# Substitution trials on a minibinder against an ATPase N-terminal domain

The target was an ATPase F1/V1/A1 complex alpha/beta subunit N-terminal domain-containing protein from Pseudomonadota.

Target sequence: MSQLNPSEISSVLKEKIAGLDLSAERKNEGVIVSVSDGIVRIHGMGEVMYGELIEFENGVFGLALNLEQDSVGAVVLGDYLDLIEGQKATCTGKILEVPVGNEL

Starting minibinder: GKERAYNILREIGRRARENGGRVSKKDVRELERITKKYGSRASRNILRLLRKAMDDPKKSALLLRALLYVLTQNIAAAQ

Predicted starting complex, target first:
């Protein structure tokens, strides 16, 4: 594992800040690329967290289950018949809460 | 009734947490019964996925949390 010296850290930080500005909306958004058996594959959402709630265009939520470099697999927590390829999906920043099972 | 179902779900969640995220076969059968009584297409789907992920504690714990969430909503909506 390499360590950066102070001037390299400053340069890398500036690049990351610029990249974050350019991709901020993309980090929170993705596009459905497949729907099968209640699982949705979503391109984008580079900063989505495992177990994070995802909102679909029809207002139904999904749960981020598989995080891959270029895609996210999400399980749909409601009716998925209206979800199709090309639709937008949005990160909520919220973790799934369970009223009867907070301990999980 | 509904209260009994909530209590069963709560106990299943607790046992899974105490068992490293693993869900026992007995508790899967209890989840199946609750899902047959109150479930939706989504809860049936999640239960199917949970059965396939029994060997993976990280995935099974997350799928259990998803199932508990959906079943709690299903039970609340039932009349």
């Amino acid at each position: 594992m390499s360590q950066l010296n102070p001037s390299e850290i400053s340069s890398v930080l500036k690049e990351k800040i610029a990249g974050l500005d350019l991709s901020a909306e993309r980090k929170n958004e993705g596009v459905i690329v497949s729907v099968s058996d209640g699982i949705v594959r979503i391109h984008g959402m580079g900063e989505v967290m495992y177990g994070e709630l995802i909102e679909f265009e029809n207002g139904v939520f999904g749960l981020a289950l598989n995080l891959e470099q270029d895609s996210v697999g999400a399980v749909v927590l409601g009716d998925y018949l209206d979800l199709i390829e090309g639709q937008k999906a949005t990160c909520t920043g919220k973790i799934l809460e369970v009223p009867v099972g907070n301990e999980l | 009734g509904k209260e009994r179902a909530y209590n069963i779900l709560r106990e299943i969640g607790r046992r899974a947490r105490e068992n490293g995220g693993r869900v026992s076969k007995k508790d899967v059968r209890e989840l199946e019964r609750i899902t047959k009584k109150y479930g939706s297409r989504a809860s049936r789907n999640i239960l199917r996925l949970l059965r396939k992920a029994m060997d993976d504690p990280k995935k099974s714990a997350l799928l259990l949390r998803a199932l508990l969430y959906v079943l709690t909503q299903n039970i609340a909506a039932a009349q």

All structures were predicted, and the effect of each substitution was inferred from the modelled interface rather than measured.

Trial 1. With R41D, computed binding went up. In binder helix 3, R41 had rested against target Y80 and L81, while the shorter, acidic D41 kept only Y80. The target is acidic overall, so a charge attraction is not an obvious explanation, and no new contact accounted for the gain. R41D entered the parent sequence.

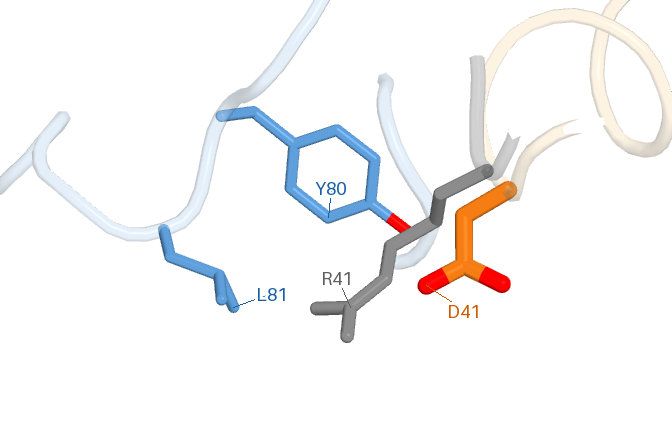
R41D beside target Y80 and L81, with the old side chain in gray, the new one in orange and target residues in blue. Each close-up shows one of several predicted models, with close polar atoms joined by dashes; the text follows the consensus of the predictions, so the two can differ.

Trial 2. A42N with L62Y was disfavored by the calculation. N42 retained alanine's contact with target G78 and added hydrogen bonds to the target backbone at V76 and G78. In helix 4, Y62 lay against target Y50, G51, L63 and L65, as leucine had. Binder I46 gained contact with target V75, but D41 lost target Y80, and R65 lost its hydrogen bond to the backbone of target L96. These losses may have outweighed the new bonds. Neither substitution was kept.

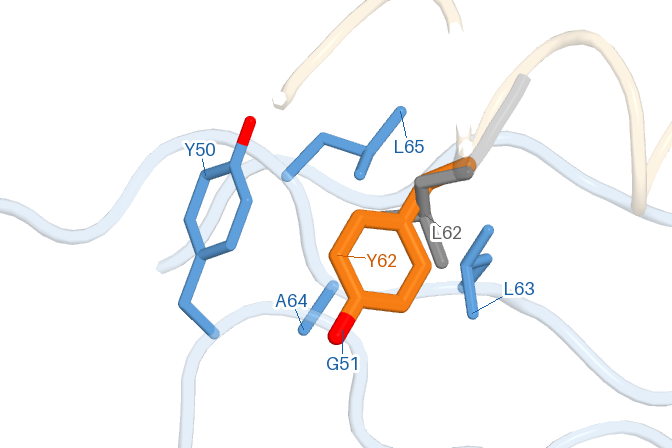
L62Y with target Y50, G51, L63, A64 and L65.

Trial 3. The predicted effect of A42M and N45F was strongly negative, and the model could not place the binder reliably. A42 had sat against target G78, and N45 had hydrogen-bonded to target Y80 and the backbone of D37. Phenylalanine cannot make those side-chain bonds, and methionine needs more room than alanine, so either could have been responsible. Both were dropped.

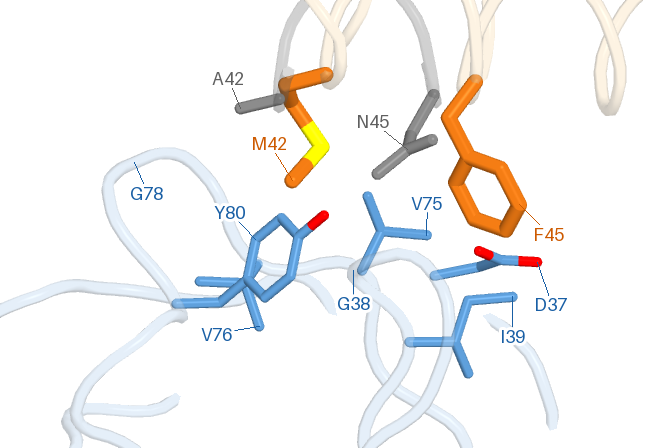
A42M and N45F near target D37, G78 and Y80.

Trial 4. R65K together with A66G was predicted to bind better. In helix 4, K65 kept arginine's contact with target L96 and the hydrogen bond to its backbone, but gave up target V98. G66, like alanine, only grazed target L63, L77 and L96. Binder N45 lost its bond to target Y80. Smaller side chains might have let the helix settle more comfortably, though the contacts showed no clear gain. Both substitutions joined the parent sequence.

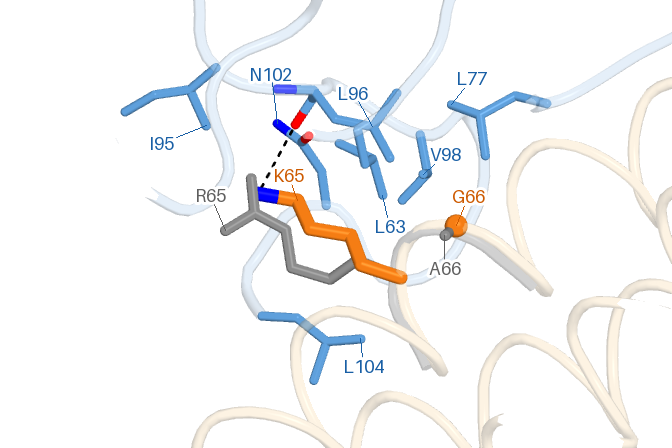
R65K and A66G near target L63, L77, L96 and V98.

Trial 5. Computed binding went down with L9I, G13N and L63Y. In helix 1, I9 made firmer contact with target V100 than leucine had, and N13 brushed target G101 and N102, where glycine had no consistent partner. Binder Y63 still rested on target L65. A larger, more polar ring may have suited that aliphatic partner less well, but no lost contact explained the decline. The parent sequence stayed.

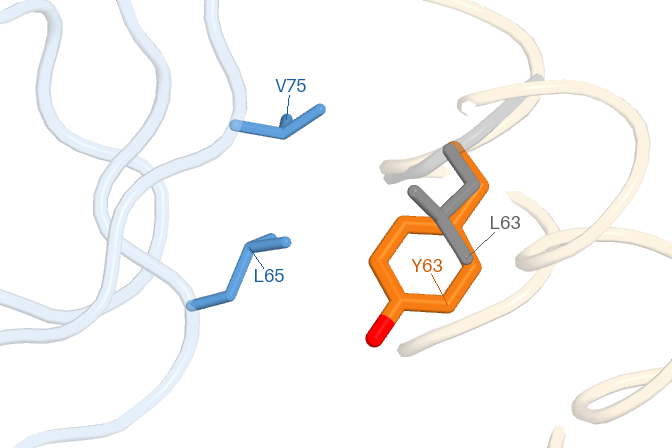
Binder L63Y with target L65 and V75.

Trial 6. R10I left computed binding essentially unchanged. Arginine in helix 1 had only skimmed target V100, whereas isoleucine sat against it. This added hydrophobic contact brought no net predicted benefit, and R10 was retained.

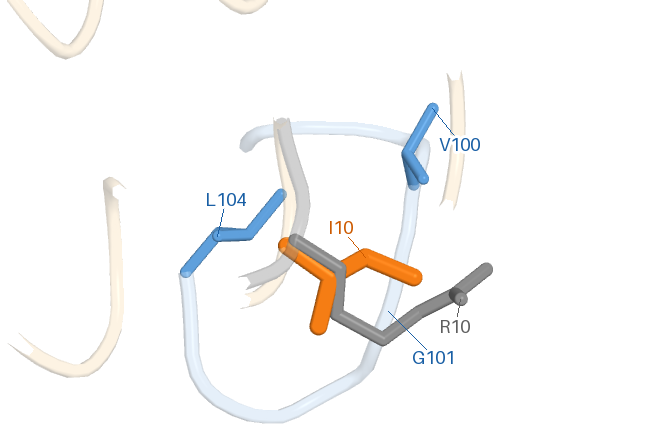
R10I near target V100, G101 and L104.

Trial 7. The predicted effect of G13S with L68M was neutral. S13, like glycine, had no consistent target partner. In helix 4, a faint contact between L68 and target V100 gave way to a firmer one between M68 and target V98, while binder K65 lost its hydrogen bond to the backbone of target L96. Gain and loss may have cancelled, and neither substitution was adopted.

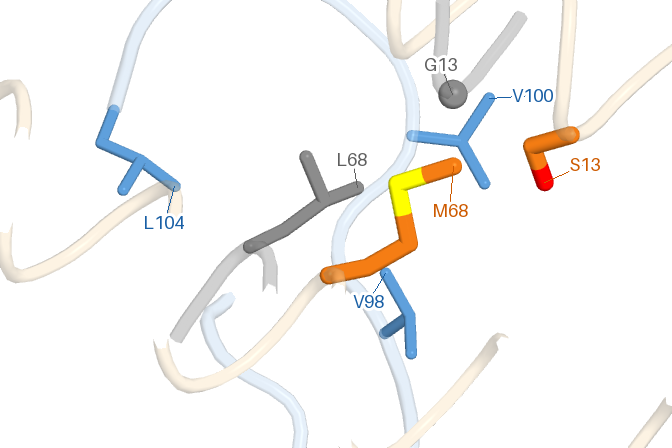
L68M and G13S with target V98, V100 and L104.

Trial 8. A42K and Y69Q were predicted to bind much worse. The binder took up a different position, with K42 against target L77 instead of G78. In helix 4, Y69 had covered target L77 and L96, while Q69 met target L63 and L96. A long lysine at a close approach, or the loss of an aromatic ring between two leucines, could each have displaced the binder. The pair was discarded.

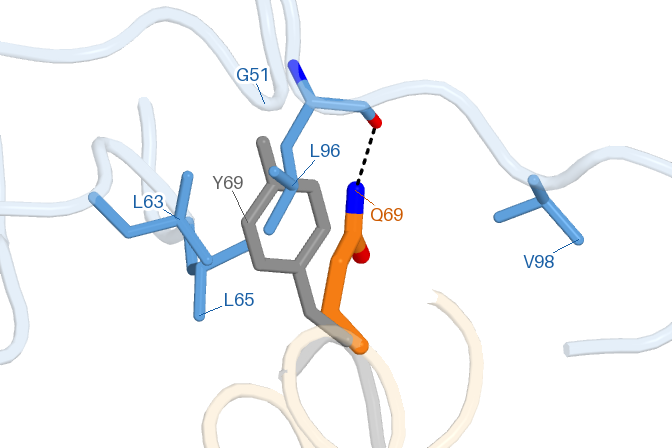
Y69Q near target L63, L96 and V98, with the old binder superimposed on the new pose.

Trial 9. With R10L, I46E and L64R, computed binding went down sharply, and no dependable arrangement of the complex emerged. R10 had been at the fringe of target V100, I46 in helix 3 had lightly touched target V75, V76 and L77, and binder L64 had no regular partner. A carboxylate facing that nonpolar stretch was a plausible cause, although it was not tested alone. None was kept.

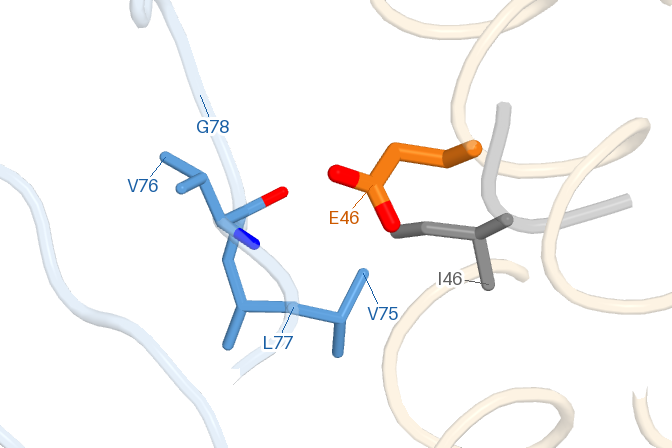
I46E near target V75, V76, L77 and G78, with the variant superimposed on the earlier design's pose.

Trial 10. The calculation strongly disfavored A16L with L63D, leaving the binder's placement uncertain. A16 in helix 1 had made no lasting target contact, but binder L63 had leaned on target L65. Aspartate would exchange that hydrophobic pairing for a charge that is costly to bury, making it the likelier culprit. The parent sequence was unchanged.

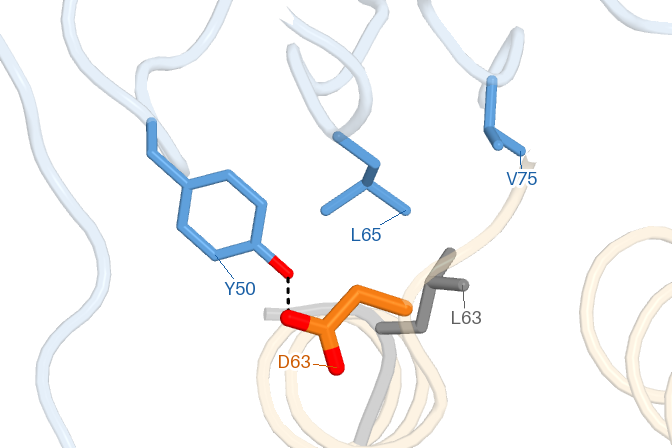
Binder L63D with target Y50, L65 and V75.

Trial 11. G13P, N45I and L49F had a large negative predicted effect and gave no trustworthy complex. Proline could have disrupted helix 1, even though G13 had no stable target contact. Isoleucine could not reproduce the hydrogen bond from N45 to the backbone of target D37. Phenylalanine might have crowded target I39 and V75, where L49 of helix 3 had fitted. These effects could not be separated, and the set was rejected.

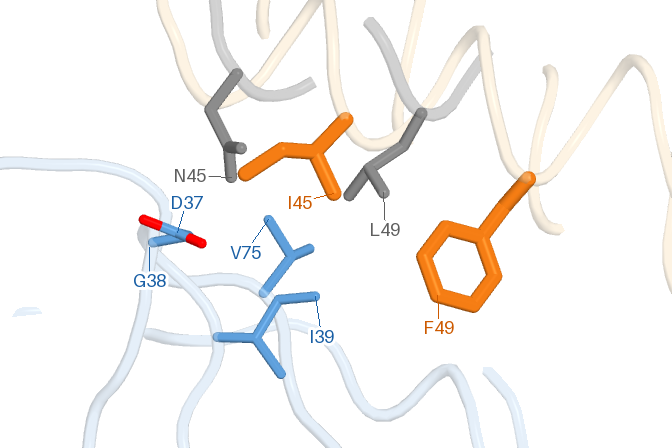
N45I and L49F near target D37, G38, I39 and V75.

Trial 12. The helix 4 substitutions Y69K, V70A and T72I were predicted to bind far worse, with no well-defined docking position. Y69 had contacted target L77 and L96, V70 had also met L77, and T72 had just reached target V100. Lysine and alanine together would strip much of the nonpolar cover from target L77, which may explain the loss. They were not carried forward, nor was T72I.

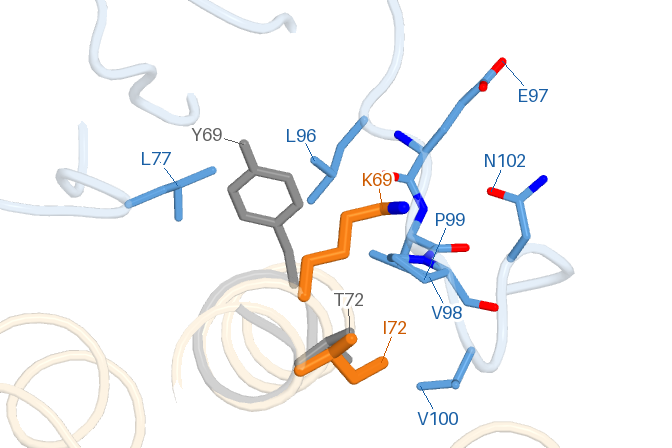
Y69K and T72I near target L77, L96 and V100, with the variant superimposed on the earlier design's pose.

Trial 13. G1S, I46V and K58R were favored by the calculation. Binder position 1 stayed without a regular partner, V46 touched target V75, V76 and L77 as lightly as isoleucine had, and R58 in helix 4 kept lysine's contact with target Y50. Elsewhere, binder N45 regained its hydrogen bond to target Y80, and L68 came against target V98. The benefit may have come from a subtle reseating that could not be assigned to one substitution. All three entered the parent sequence.

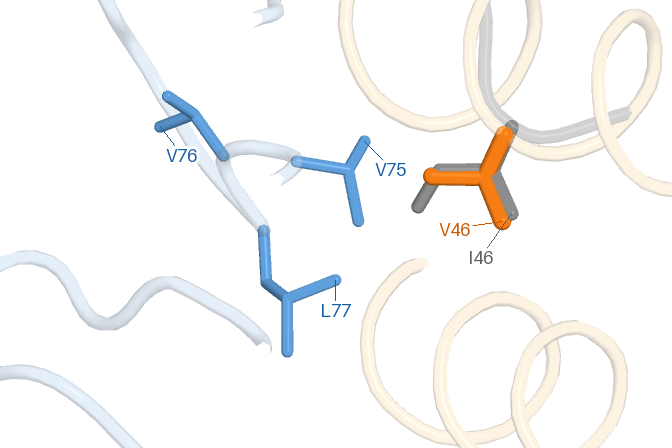
I46V beside target V75, V76 and L77.

Trial 14. A42S made no appreciable difference to computed binding. Serine kept the contact with target G78 and added hydrogen bonds to the target backbone at V76 and G78. Such bonds replace bonds to water, which may be why they brought no net gain. A small polar residue was tolerated here, but the parent sequence kept A42.

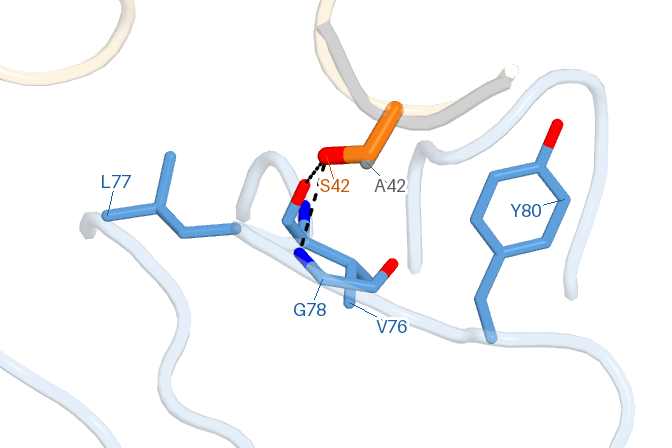
A42S with target V76, L77, G78 and Y80.

Trial 15. Computed binding went down steeply with D41E, K59S and L62Y. S59 in helix 4 formed a hydrogen bond to target Y50, which lysine had only brushed along with target N66. However, E41 drew away from target Y80, and binder N45 lost its bond to the same residue. Y62 kept target Y50, G51 and L65 but lost L63. Together with trial 2, this suggested that tyrosine fitted the site less well than leucine, although it was never tested alone. The parent sequence stood.

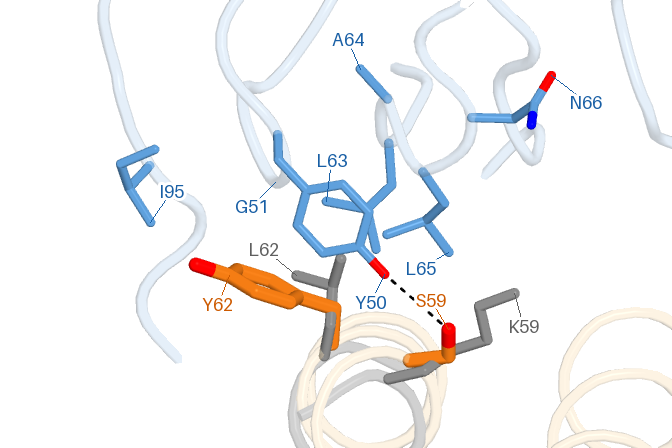
L62Y and K59S near target Y50, G51, L63, L65 and N66.

Trial 16. For G66M with Y69I, the predicted effect was severely negative, and the binder found no convincing position. G66 had been in light contact with target L63, L77 and L96, perhaps leaving too little space for methionine. Isoleucine kept position 69 hydrophobic but lacked the reach of the tyrosine that had spanned target L77 and L96. Both were set aside.

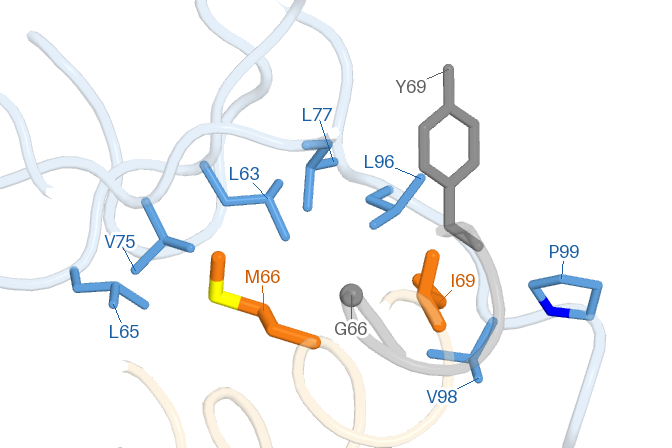
G66M and Y69I near target L63, L77 and L96.

Trial 17. The variant carrying G13L and K59E was predicted to bind better. L13 lightly touched target V98 and V100, giving helix 1 a nonpolar contact that glycine had lacked. E59 still grazed target Y50 but no longer reached N66. Leucine also favors a helix more than glycine does, which may have helped, but these faint contacts did not settle which substitution mattered. Both were added to the parent sequence.

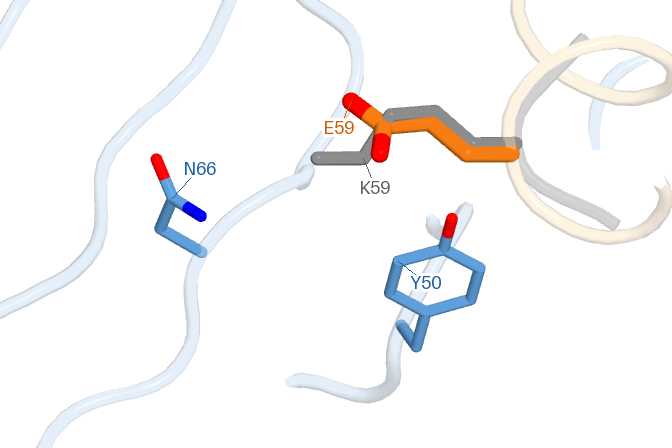
K59E beside target Y50 and N66.

Trial 18. Y69W was disfavored by the calculation. Tryptophan kept tyrosine's contacts with target L77 and L96 and extended to target F61, but binder R10 lost contact with target L104. The larger ring may have shifted the binder enough to loosen helix 1. Y69 was retained.

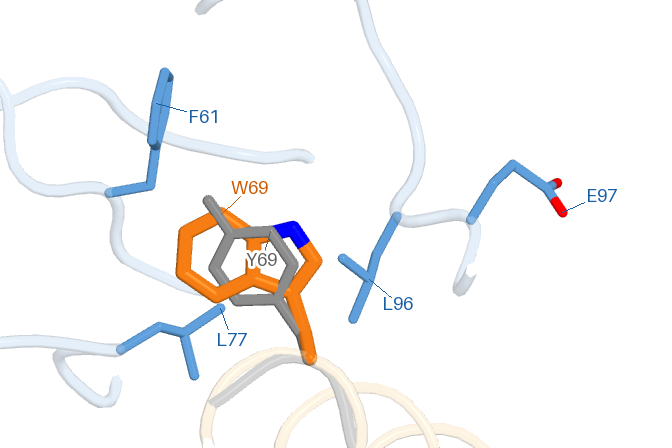
Y69W with target F61, L77, L96 and E97.

Trial 19. N45V with L63W was predicted to bind much worse, and the model could not settle on a complex. Valine could not supply the hydrogen bonds N45 had made to target Y80 and the backbone of D37. Tryptophan put a bulky ring where binder L63 had met target L65. Both positions had figured in earlier declines, so either could have contributed, and neither substitution was kept.

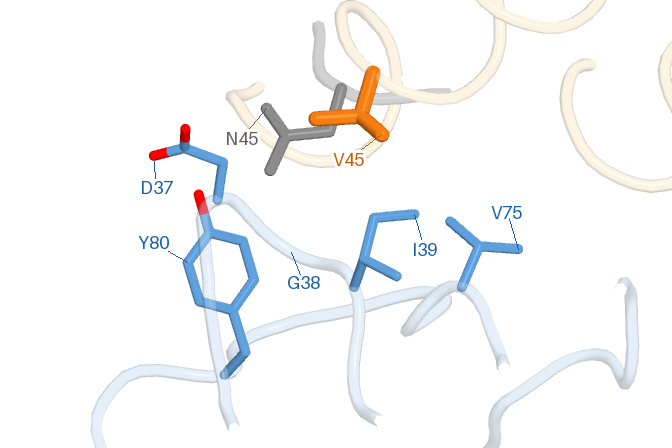
N45V near target D37, G38, I39, V75 and Y80.

The best design was the parent sequence from trial 17, carrying G1S, G13L, R41D, I46V, K58R, K59E, R65K and A66G. It had a confidently modelled interface and was predicted to bind far better than the starting design.

Final sequence: SKERAYNILREILRRARENGGRVSKKDVRELERITKKYGSDASRNVLRLLRKAMDDPRESALLLKGLLYVLTQNIAAAQ

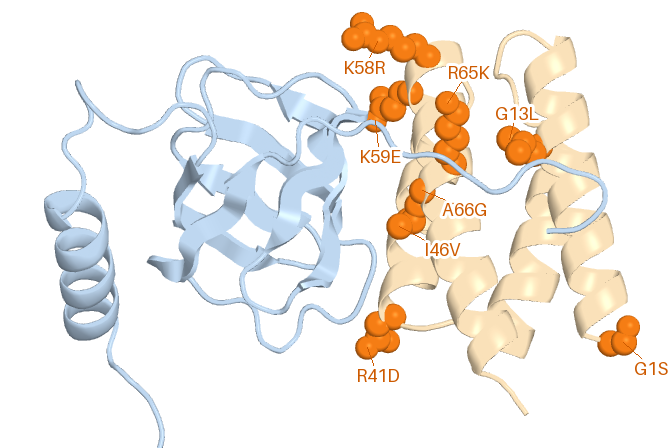
The final complex, with the target in pale blue, the binder in pale orange and side chains that differ from the start as orange spheres.

For this target, the predictions favored a closely fitted, mostly nonpolar face on binder helix 4. Leucine was preferred at binder 62, against target Y50, G51, L63 and L65, and at binder 63, against target L65. Binder Y69 covered target L77 and L96, with V70 also on L77, and even tryptophan was predicted to be worse at 69. Around this core, binder R58 met target Y50, K65 met target L96 and V98, and L68 met target V98.

On helix 3, the predictions favored D41 beside target Y80, a small alanine or serine at 42 against target G78, and N45 hydrogen-bonded to target Y80 and the backbone of D37. Binder R48 also bonded to that backbone, and L49 covered target I39 and V75. Helix 1 was more tolerant at position 10, although in the final model R10 bonded to the backbone of target G101 and N102 and joined Y6 against target L104.

The calculation disfavored variants with long side chains at binder 42 or 66, hydrophobic replacements for N45, aromatic rings at 62 or 63, or charges at 46, 63 or 69. Most of these were tested alongside other substitutions, so the individual warnings remain inferences. Extra contacts or hydrogen bonds alone did not reliably raise computed binding.